The starting design is a nanobody (VHH) modelled against the bacterial nucleoid-associated protein IPV69_06990. Every structure and binding effect described here is computed, and none has been measured.

Target sequence: MPAMLAKARELQEKMKTMQEELVRRTVTAEAGGGMVEATCNGKMELVKLRIDKSKVDPNDTELIEDLTVAAVHAAQVKAANMAKAEMERIAGSLGLPPGVLPGM

Starting design: QVQLVESGGGLVQPGRSLRLSCAASGYTFDYYEMAWYRQAPGKQRELVASIFSSGRKYYADSVKGRFTISRDNGKNTVYLQMNSLKPEDTAVYYCNVEYGGYWGQGTQVTVSS

Computed backbone of the complex, before any changes:
Amino acid sequence: MPAMLAKARELQEKMKTMQEELVRRTVTAEAGGGMVEATCNGKMELVKLRIDKSKVDPNDTELIEDLTVAAVHAAQVKAANMAKAEMERIAGSLGLPPGVLPGM
Amino acid sequence: QVQLVESGGGLVQPGRSLRLSCAASGYTFDYYEMAWYRQAPGKQRELVASIFSSGRKYYADSVKGRFTISRDNGKNTVYLQMNSLKPEDTAVYYCNVEYGGYWGQGTQVTVSS
Repeated sequence: MPAMLAKARELQEKMKTMQEELVRRTVTAEAGGGMVEATCNGKMELVKLRIDKSKVDPNDTELIEDLTVAAVHAAQVKAANMAKAEMERIAGSLGLPPGVLPGM
Repeated sequence: QVQLVESGGGLVQPGRSLRLSCAASGYTFDYYEMAWYRQAPGKQRELVASIFSSGRKYYADSVKGRFTISRDNGKNTVYLQMNSLKPEDTAVYYCNVEYGGYWGQGTQVTVSS
């Protein structure tokens, strides 16, 4: 019991630090073969959007809107996967099975 | 977990038609950003057609009027109807779920005399 309590406390501290660091990490996804690129941080917040005028007509606002939604969705999935991978790394470093972490 | 399986490719003469299918498993209909891409040898993969979450469809200029993208909610399947095929349509065609970045393995389409 005392060793389990110590592991639970260490897990809580590592998770807090990891979540604070996720805001500083980014992932990028694209849609339309690079027509739109979206960058999110590890908290799934959009931090950058790039539209490639050499690949997409800048006057086709409906296409740009749809590609933006798609790129942002893809970047958000990457961010969630990055956060999940970090949680699994922390659990592994503590000898815990995958899937015992909060928020998983 | 998500698997995409393309089918319907083949060798056809110019002017003929093909219908490509992309069946999804492990993926619910809530993933509605579906696309077809193609890649010819030595070329970059290019977007051919999309169905977006808005319900709007997109077609590359090179296929407008000839290709139609559609989906069947009940079968969790996306289609690409390709009419009036030309030799320049020769490529491996890939189904893509933009959300999550899932890709199929591709189906070869060859348009030749």

Residues are numbered sequentially along each chain, not by an antibody scheme. The nanobody sits against a target helix, spanning Glu62 to Asn81 at this site, and a neighbouring strand and loop. Its CDR2 covers the acidic early part of the helix, where Phe52 and Tyr58 also find hydrophobic side chains. Glu33 in CDR1 meets the target's Ala70 and His73, and Tyr99 in CDR3 reaches the target's Val77. Framework residues Tyr37 and Leu47 contact the target's loop at Gly33 and Gly32, respectively.

Each round makes replacements in the running best, initially this design.

## Round 1: Tyr32 and Phe52

The replacements are Tyr32 to Phe and Phe52 to Asp. Tyr32 only grazes the target's His73, while Phe52 lies against the target's Leu63, Asp66 and Leu67. Should both be made, predicted recognition of the target deteriorates sharply.

No reliable pose emerges, and the pair is dropped. A carboxylate placed among leucines and beside the target's Asp66 is a plausible cause, although the two effects are not separated.

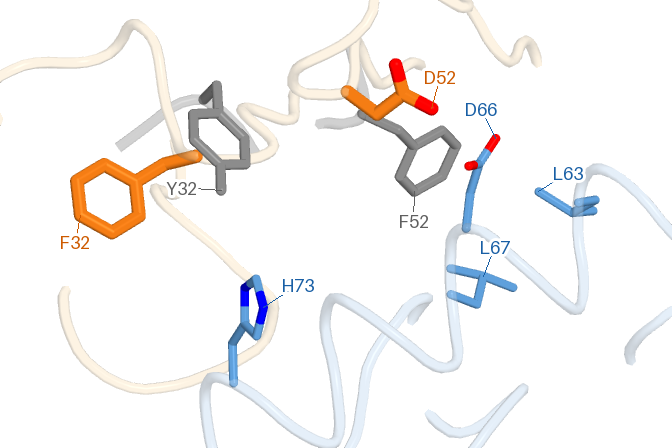
Tyr32 to Phe and Phe52 to Asp are laid onto the earlier pose, with old side chains gray, new ones orange, and target Leu63, Asp66, Leu67 and His73 blue. Each close-up shows one of several predicted models, with close polar atoms joined by dashes; the text follows the consensus of the predictions, so the two can differ.

## Round 2: Ser54 and Arg56

Next come Ser54 to Tyr and Arg56 to Lys. Ser54 hydrogen-bonds to the target's Asp66. Arg56 rests on the target's Glu62 and forms salt bridges with its Glu65 and Asp66. The computed verdict is a severely impaired binder.

The variant cannot be placed confidently and is discarded. Lysine preserves the charge, so tyrosine's bulk in a small residue's place may be responsible, but either replacement could contribute.

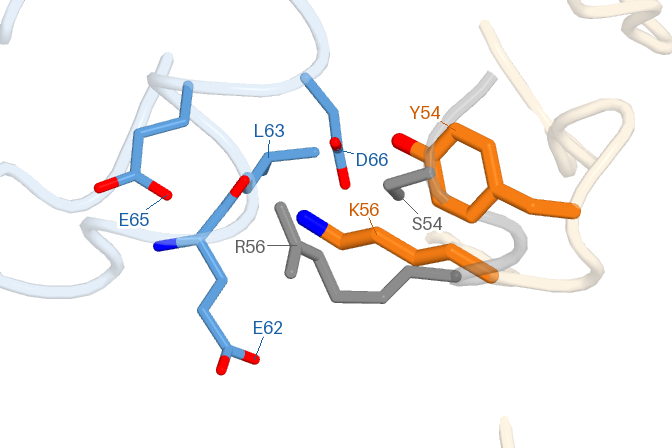
Ser54 to Tyr and Arg56 to Lys are laid onto the earlier pose beside target Glu62, Leu63, Glu65 and Asp66.

## Round 3: Arg56 and Gly100

This round combines Arg56 to Tyr, at the target's acidic patch, with Gly100 to Tyr, at a CDR3 position without steady contact. When both enter the binder, predicted affinity falls steeply.

The pose is too uncertain to interpret. One or both large rings may be hard to accommodate, and the starting design remains the running best.

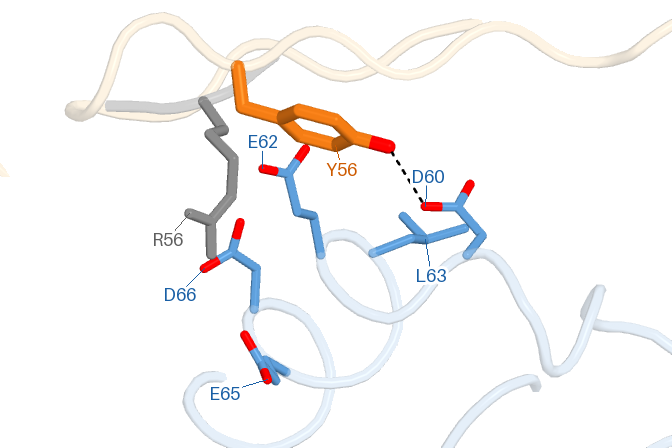
Arg56 to Tyr is shown with target Asp60, Glu62, Leu63, Glu65 and Asp66.

## Round 4: Tyr58

The replacement Tyr58 to Met alters a side chain that packs against the target's Met35 and Leu63. With methionine introduced, modelled affinity holds roughly steady.

Methionine reaches the same partners, suggesting that nonpolar bulk matters more here than a ring or hydroxyl. As there is no gain, Tyr58 stays.

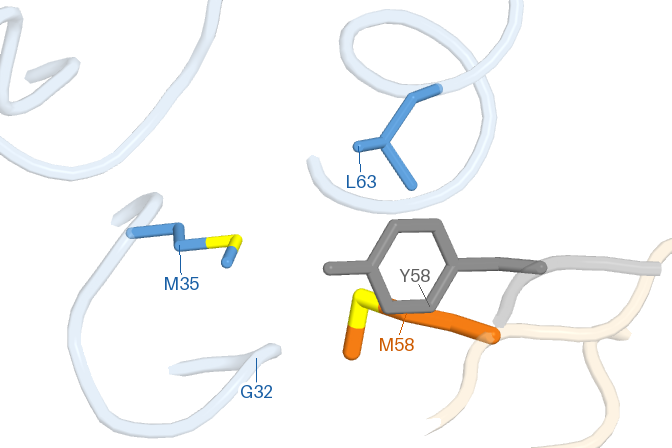
Tyr58 to Met is shown with target Gly32, Met35 and Leu63.

## Round 5: Tyr99 and Gly101

Two replacements fall in CDR3, Tyr99 to Ser and Gly101 to Leu. Tyr99 leans on the target's Val77, and Gly101 has no consistent partner. For this variant, binding is expected to increase relative to the running best.

Ser99 hydrogen-bonds to the backbone of the target's Glu30 and touches its Ala31. Leu101 covers the target's Val77 and Lys78, and the binder's Glu98 gains contact with the target's Ala74. The benefit probably comes from engaging the strand while still covering the helix. The credit belongs to the pair, and both are carried forward.

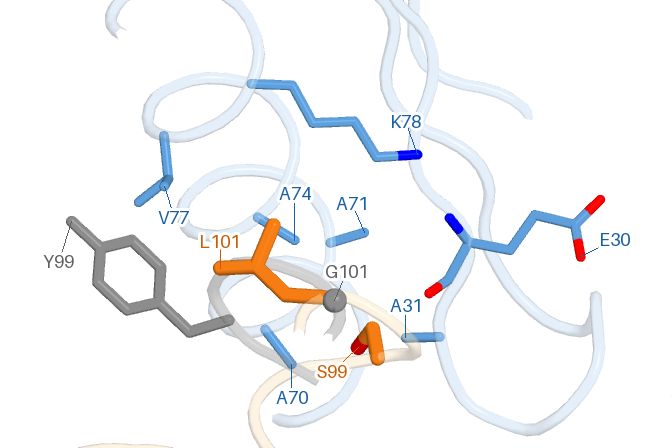
Tyr99 to Ser and Gly101 to Leu are shown with the old binder laid onto the new pose, near target Glu30, Ala31, Val77 and Lys78.

## Round 6: Phe52

Phe52 to Arg exchanges the ring that covers the target's Leu63, Asp66 and Leu67. This variant is predicted to bind far more loosely.

It yields no dependable pose and is set aside. Arginine could in principle pair with the target's Asp66, but burying its charge against leucines probably costs more than that would return.

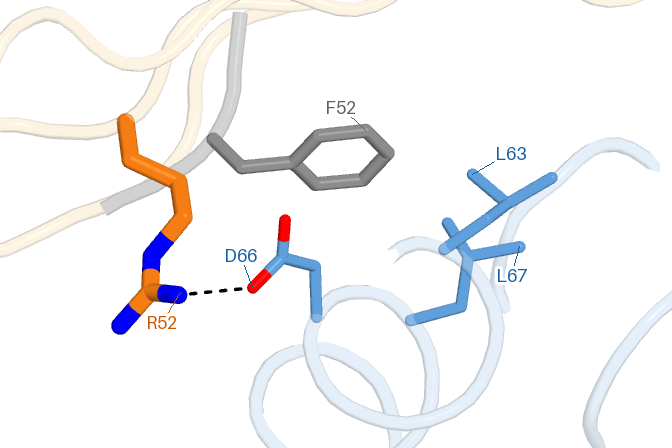
Phe52 to Arg is shown with target Leu63, Asp66 and Leu67.

## Round 7: Tyr58

Tyr58 to Asn changes the residue facing the target's Met35 and Leu63. Should it be made, predicted recognition deteriorates.

Asn58 holds no steady contact, so tyrosine is retained. Unlike methionine, asparagine appears too short and polar to cover this hydrophobic surface.

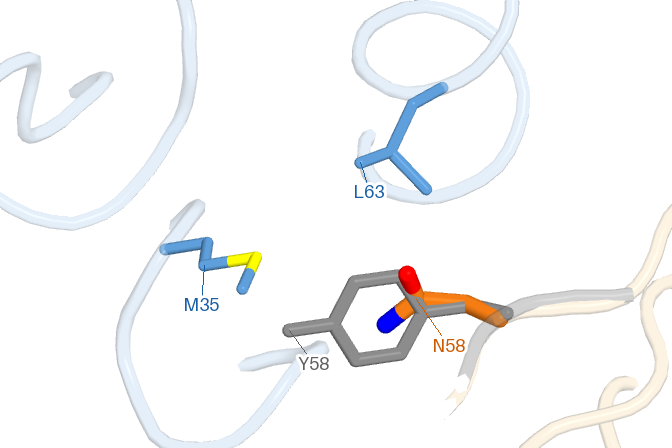
Tyr58 to Asn is shown with target Met35 and Leu63.

## Round 8: Phe52

Phe52 to Leu puts a branched side chain where the ring meets the target's Leu63, Asp66 and Leu67. The modelled verdict is an impaired binder.

Leu52 keeps the target's Asp66 and Leu67 but misses Leu63. Other contacts shift as well: the binder's Tyr32 gains the target's Val69 and Ala70, while Arg56 loses the target's Glu62. Hydrophobicity alone seems insufficient without phenylalanine's reach, and Phe52 stays.

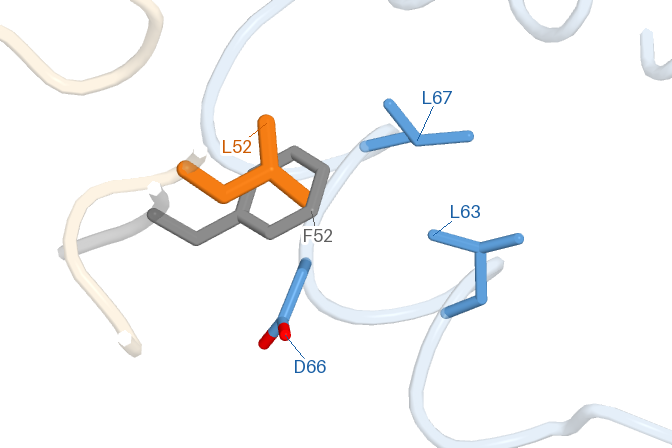
Phe52 to Leu is shown with target Leu63, Asp66 and Leu67.

## Round 9: Phe52

Phe52 to Lys offers a flexible, charged chain to the same target patch of Leu63, Asp66 and Leu67. When lysine enters the binder, predicted affinity drops greatly.

No trustworthy pose is found, and the variant is dropped. As with arginine, the greasy surface probably cannot compensate for stripping water from a charge.

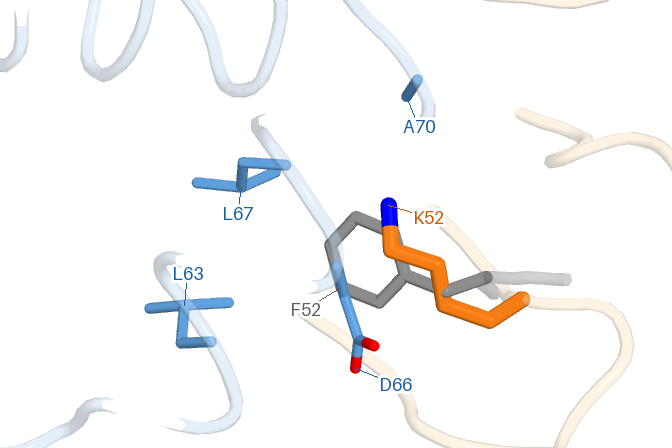
Phe52 to Lys is shown with target Leu63, Asp66, Leu67 and Ala70.

## Round 10: Ser54

Ser54 to Asp replaces the hydroxyl that bonds to the target's Asp66. With aspartate introduced, computed affinity falls by a wide margin.

The model settles on no convincing pose, and serine is kept. The likely reason is that a hydrogen-bond donor has become a carboxylate, which repels its former partner.

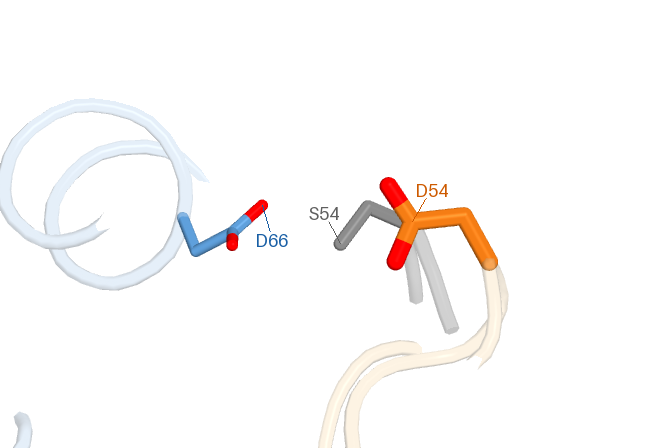
Ser54 to Asp is laid onto the earlier pose beside target Asp66.

## Round 11: Phe52

Phe52 to His presents a different ring to the target's Leu63, Asp66 and Leu67. Binding is expected to decrease relative to the running best.

Like leucine, His52 retains the target's Asp66 and Leu67 but loses Leu63. The binder's Tyr32 picks up the target's Val69, while Glu98 loses its packing along the helix. A smaller, more polar ring apparently fills the site less well, and it is not adopted.

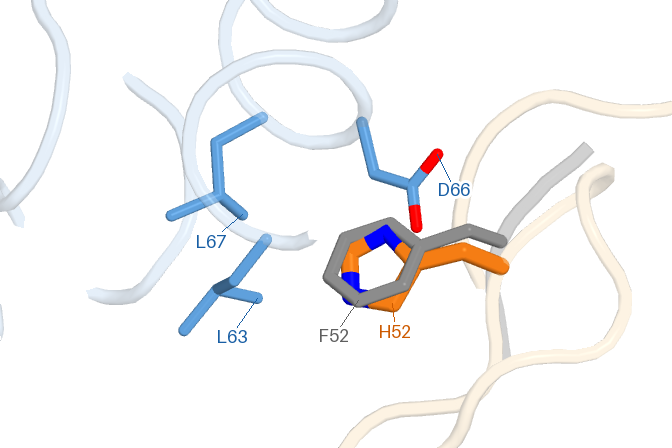
Phe52 to His is shown with target Leu63, Asp66 and Leu67.

## Round 12: Ser53 and Ser54

The replacements are Ser53 to Asp and Ser54 to Ala. Ser53 brushes the target's Val69, and Ser54 bonds to the target's Asp66. The variant is predicted to bind more loosely.

Neither new residue makes steady contact. The binder's CDR1 contacts rearrange, and Glu98 leaves the target's Ala70 and Ala74. The missing hydroxyl at 54, the added negative charge near an acidic surface, or both could explain the decline. Both serines stay.

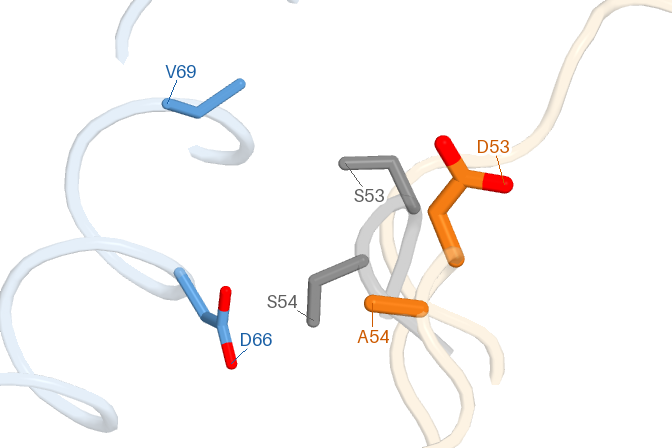
Ser53 to Asp and Ser54 to Ala are shown with target Asp66 and Val69.

## Round 13: Phe52 and Glu98

Phe52 to Ser is paired with Glu98 to Ser. Phe52 covers the target's Leu63, Asp66 and Leu67. Glu98 lies along the target's Ala70, His73 and Ala74, hydrogen-bonding to the histidine. Should both be made, predicted recognition deteriorates severely.

The pose is unresolved and the pair is discarded. Earlier rounds make the loss of Phe52 the natural suspect, although a contribution from Ser98 cannot be excluded.

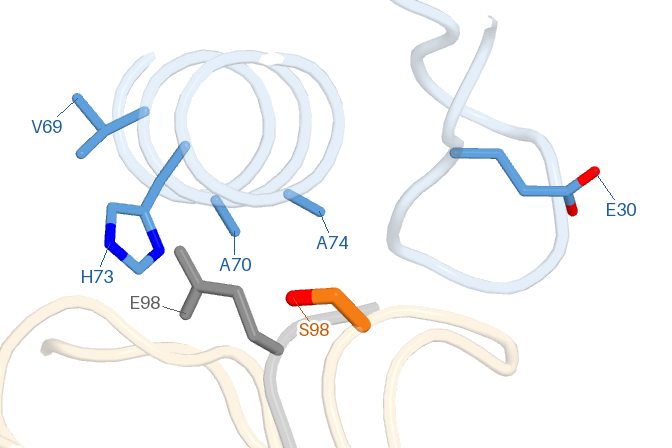
Glu98 to Ser is shown with target Glu30, Val69, Ala70, His73 and Ala74.

## Round 14: Glu98

Glu98 to His alters the side chain that contacts the target's Ala70, His73 and Ala74. The computed verdict is a roughly equivalent binder.

His98 gives up the hydrogen bond and packs against the target's Ala74 and Val77. The new packing may offset what is lost. The running best keeps glutamate.

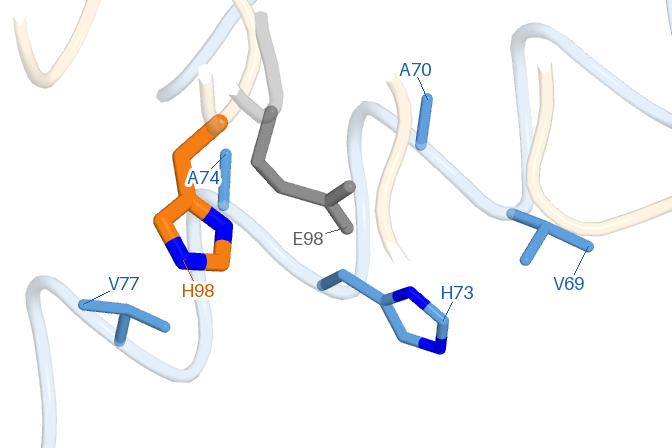
Glu98 to His is shown with target Val69, Ala70, His73, Ala74 and Val77.

## Round 15: Tyr32

Tyr32 to Pro changes a CDR1 residue that has no steady target contact in the running best. When proline enters the binder, predicted affinity rises.

Pro32 nestles against the target's Val69, Ala70 and His73, and the binder's Tyr37 gains packing against the target's Gly33. In exchange, Glu33 and Glu98 lose the target's Ala70, and Arg56 loses a salt bridge to the target's Glu62. Proline's compact ring probably suits the shallow helix surface and may also stiffen the loop. It is carried forward.

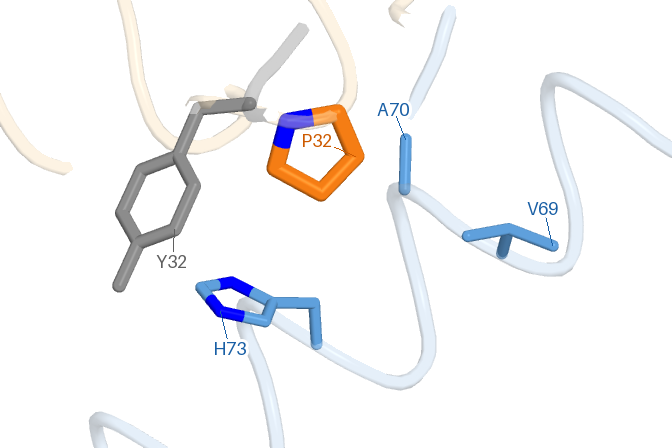
Tyr32 to Pro is shown with target Val69, Ala70 and His73.

## Round 16: Arg56

Arg56 to Ser shortens a side chain that now rests on the target's Glu62 and forms a salt bridge with its Asp66. With serine introduced, modelled affinity is about unchanged.

Ser56 hydrogen-bonds to the target's Asp66, so a neutral donor appears sufficient. The losses in rounds 2 and 3 therefore need not reflect any requirement for arginine. With no gain from serine, Arg56 stays.

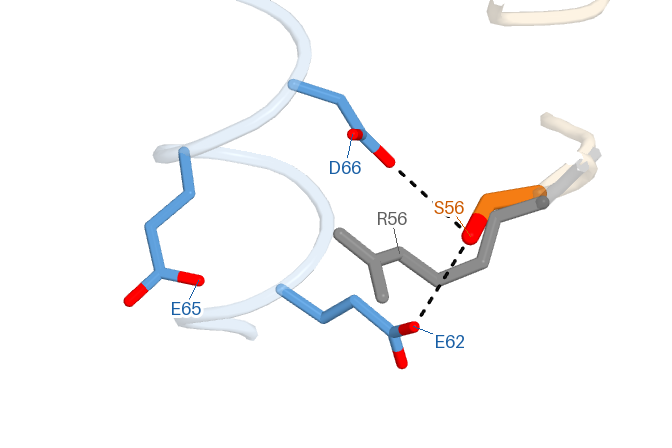
Arg56 to Ser is shown with target Glu62, Glu65 and Asp66.

## Round 17: Gly100

Gly100 to Asp adds a side chain at a CDR3 position that lacks a steady partner. Binding is expected to increase relative to the running best.

Asp100 packs against the target's Ala29 and Glu30, hydrogen-bonds to the Glu30 backbone, including main chain to main chain, and forms a salt bridge with the target's Lys78. The binder's Glu98 also gains contacts with the target's His73 and Ala74. Tying strand and helix together in this way apparently outweighs the nearby like charge of the target's Glu30. The replacement is kept.

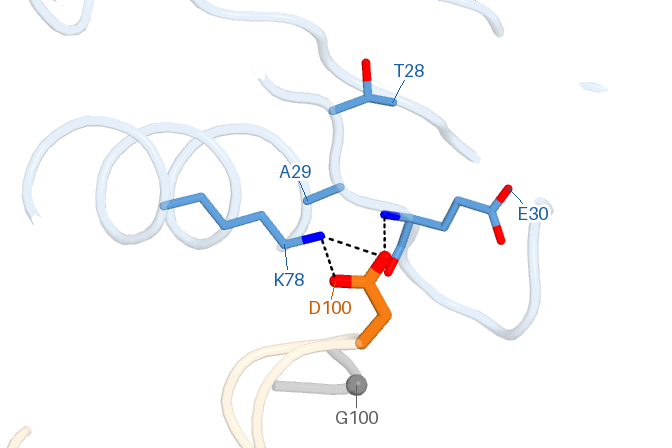
Gly100 to Asp is shown with target Thr28, Ala29, Glu30 and Lys78.

## The resulting design

The overall best carries Tyr32 to Pro, Tyr99 to Ser, Gly100 to Asp and Gly101 to Leu. It is predicted to bind far better than the starting design, with moderate confidence in the modelled interface.

Final sequence: QVQLVESGGGLVQPGRSLRLSCAASGYTFDYPEMAWYRQAPGKQRELVASIFSSGRKYYADSVKGRFTISRDNGKNTVYLQMNSLKPEDTAVYYCNVESDLYWGQGTQVTVSS

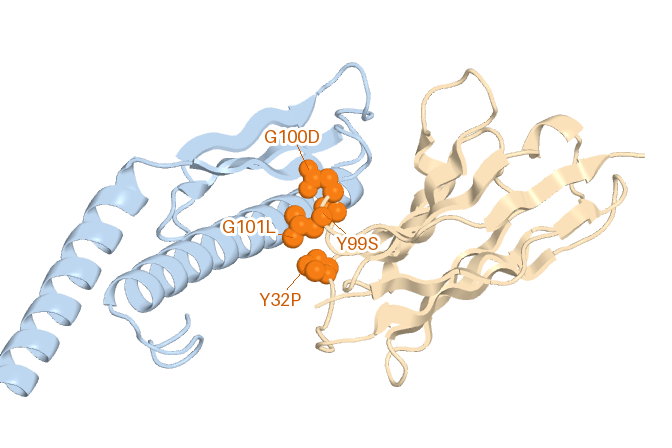
The final complex is shown with the target pale blue, the binder pale orange, and side chains that differ from the start as orange spheres.

## What the target asks of a binder

In CDR2, the predictions favor a large hydrophobic ring at binder position 52, spanning the target's Leu63, Asp66 and Leu67. They also favor a small hydrogen-bond donor at 54 for the target's Asp66, and nonpolar bulk at 58 for its Met35 and Leu63. Position 56 accepts arginine or serine. Framework Tyr37 and Leu47 contact the target's glycine loop, but alternatives are untested.

Farther along the helix, the predictions favor compact proline at binder position 32 and either glutamate or histidine at 98. Serine at 99 together with leucine at 101 engages both strand and helix, and aspartate at 100 links the target's Glu30 backbone to its Lys78.

The choices to avoid, on these predictions, are charged or smaller residues at binder position 52, a short polar residue at 58, and a carboxylate at 54, where it would face the target's Asp66.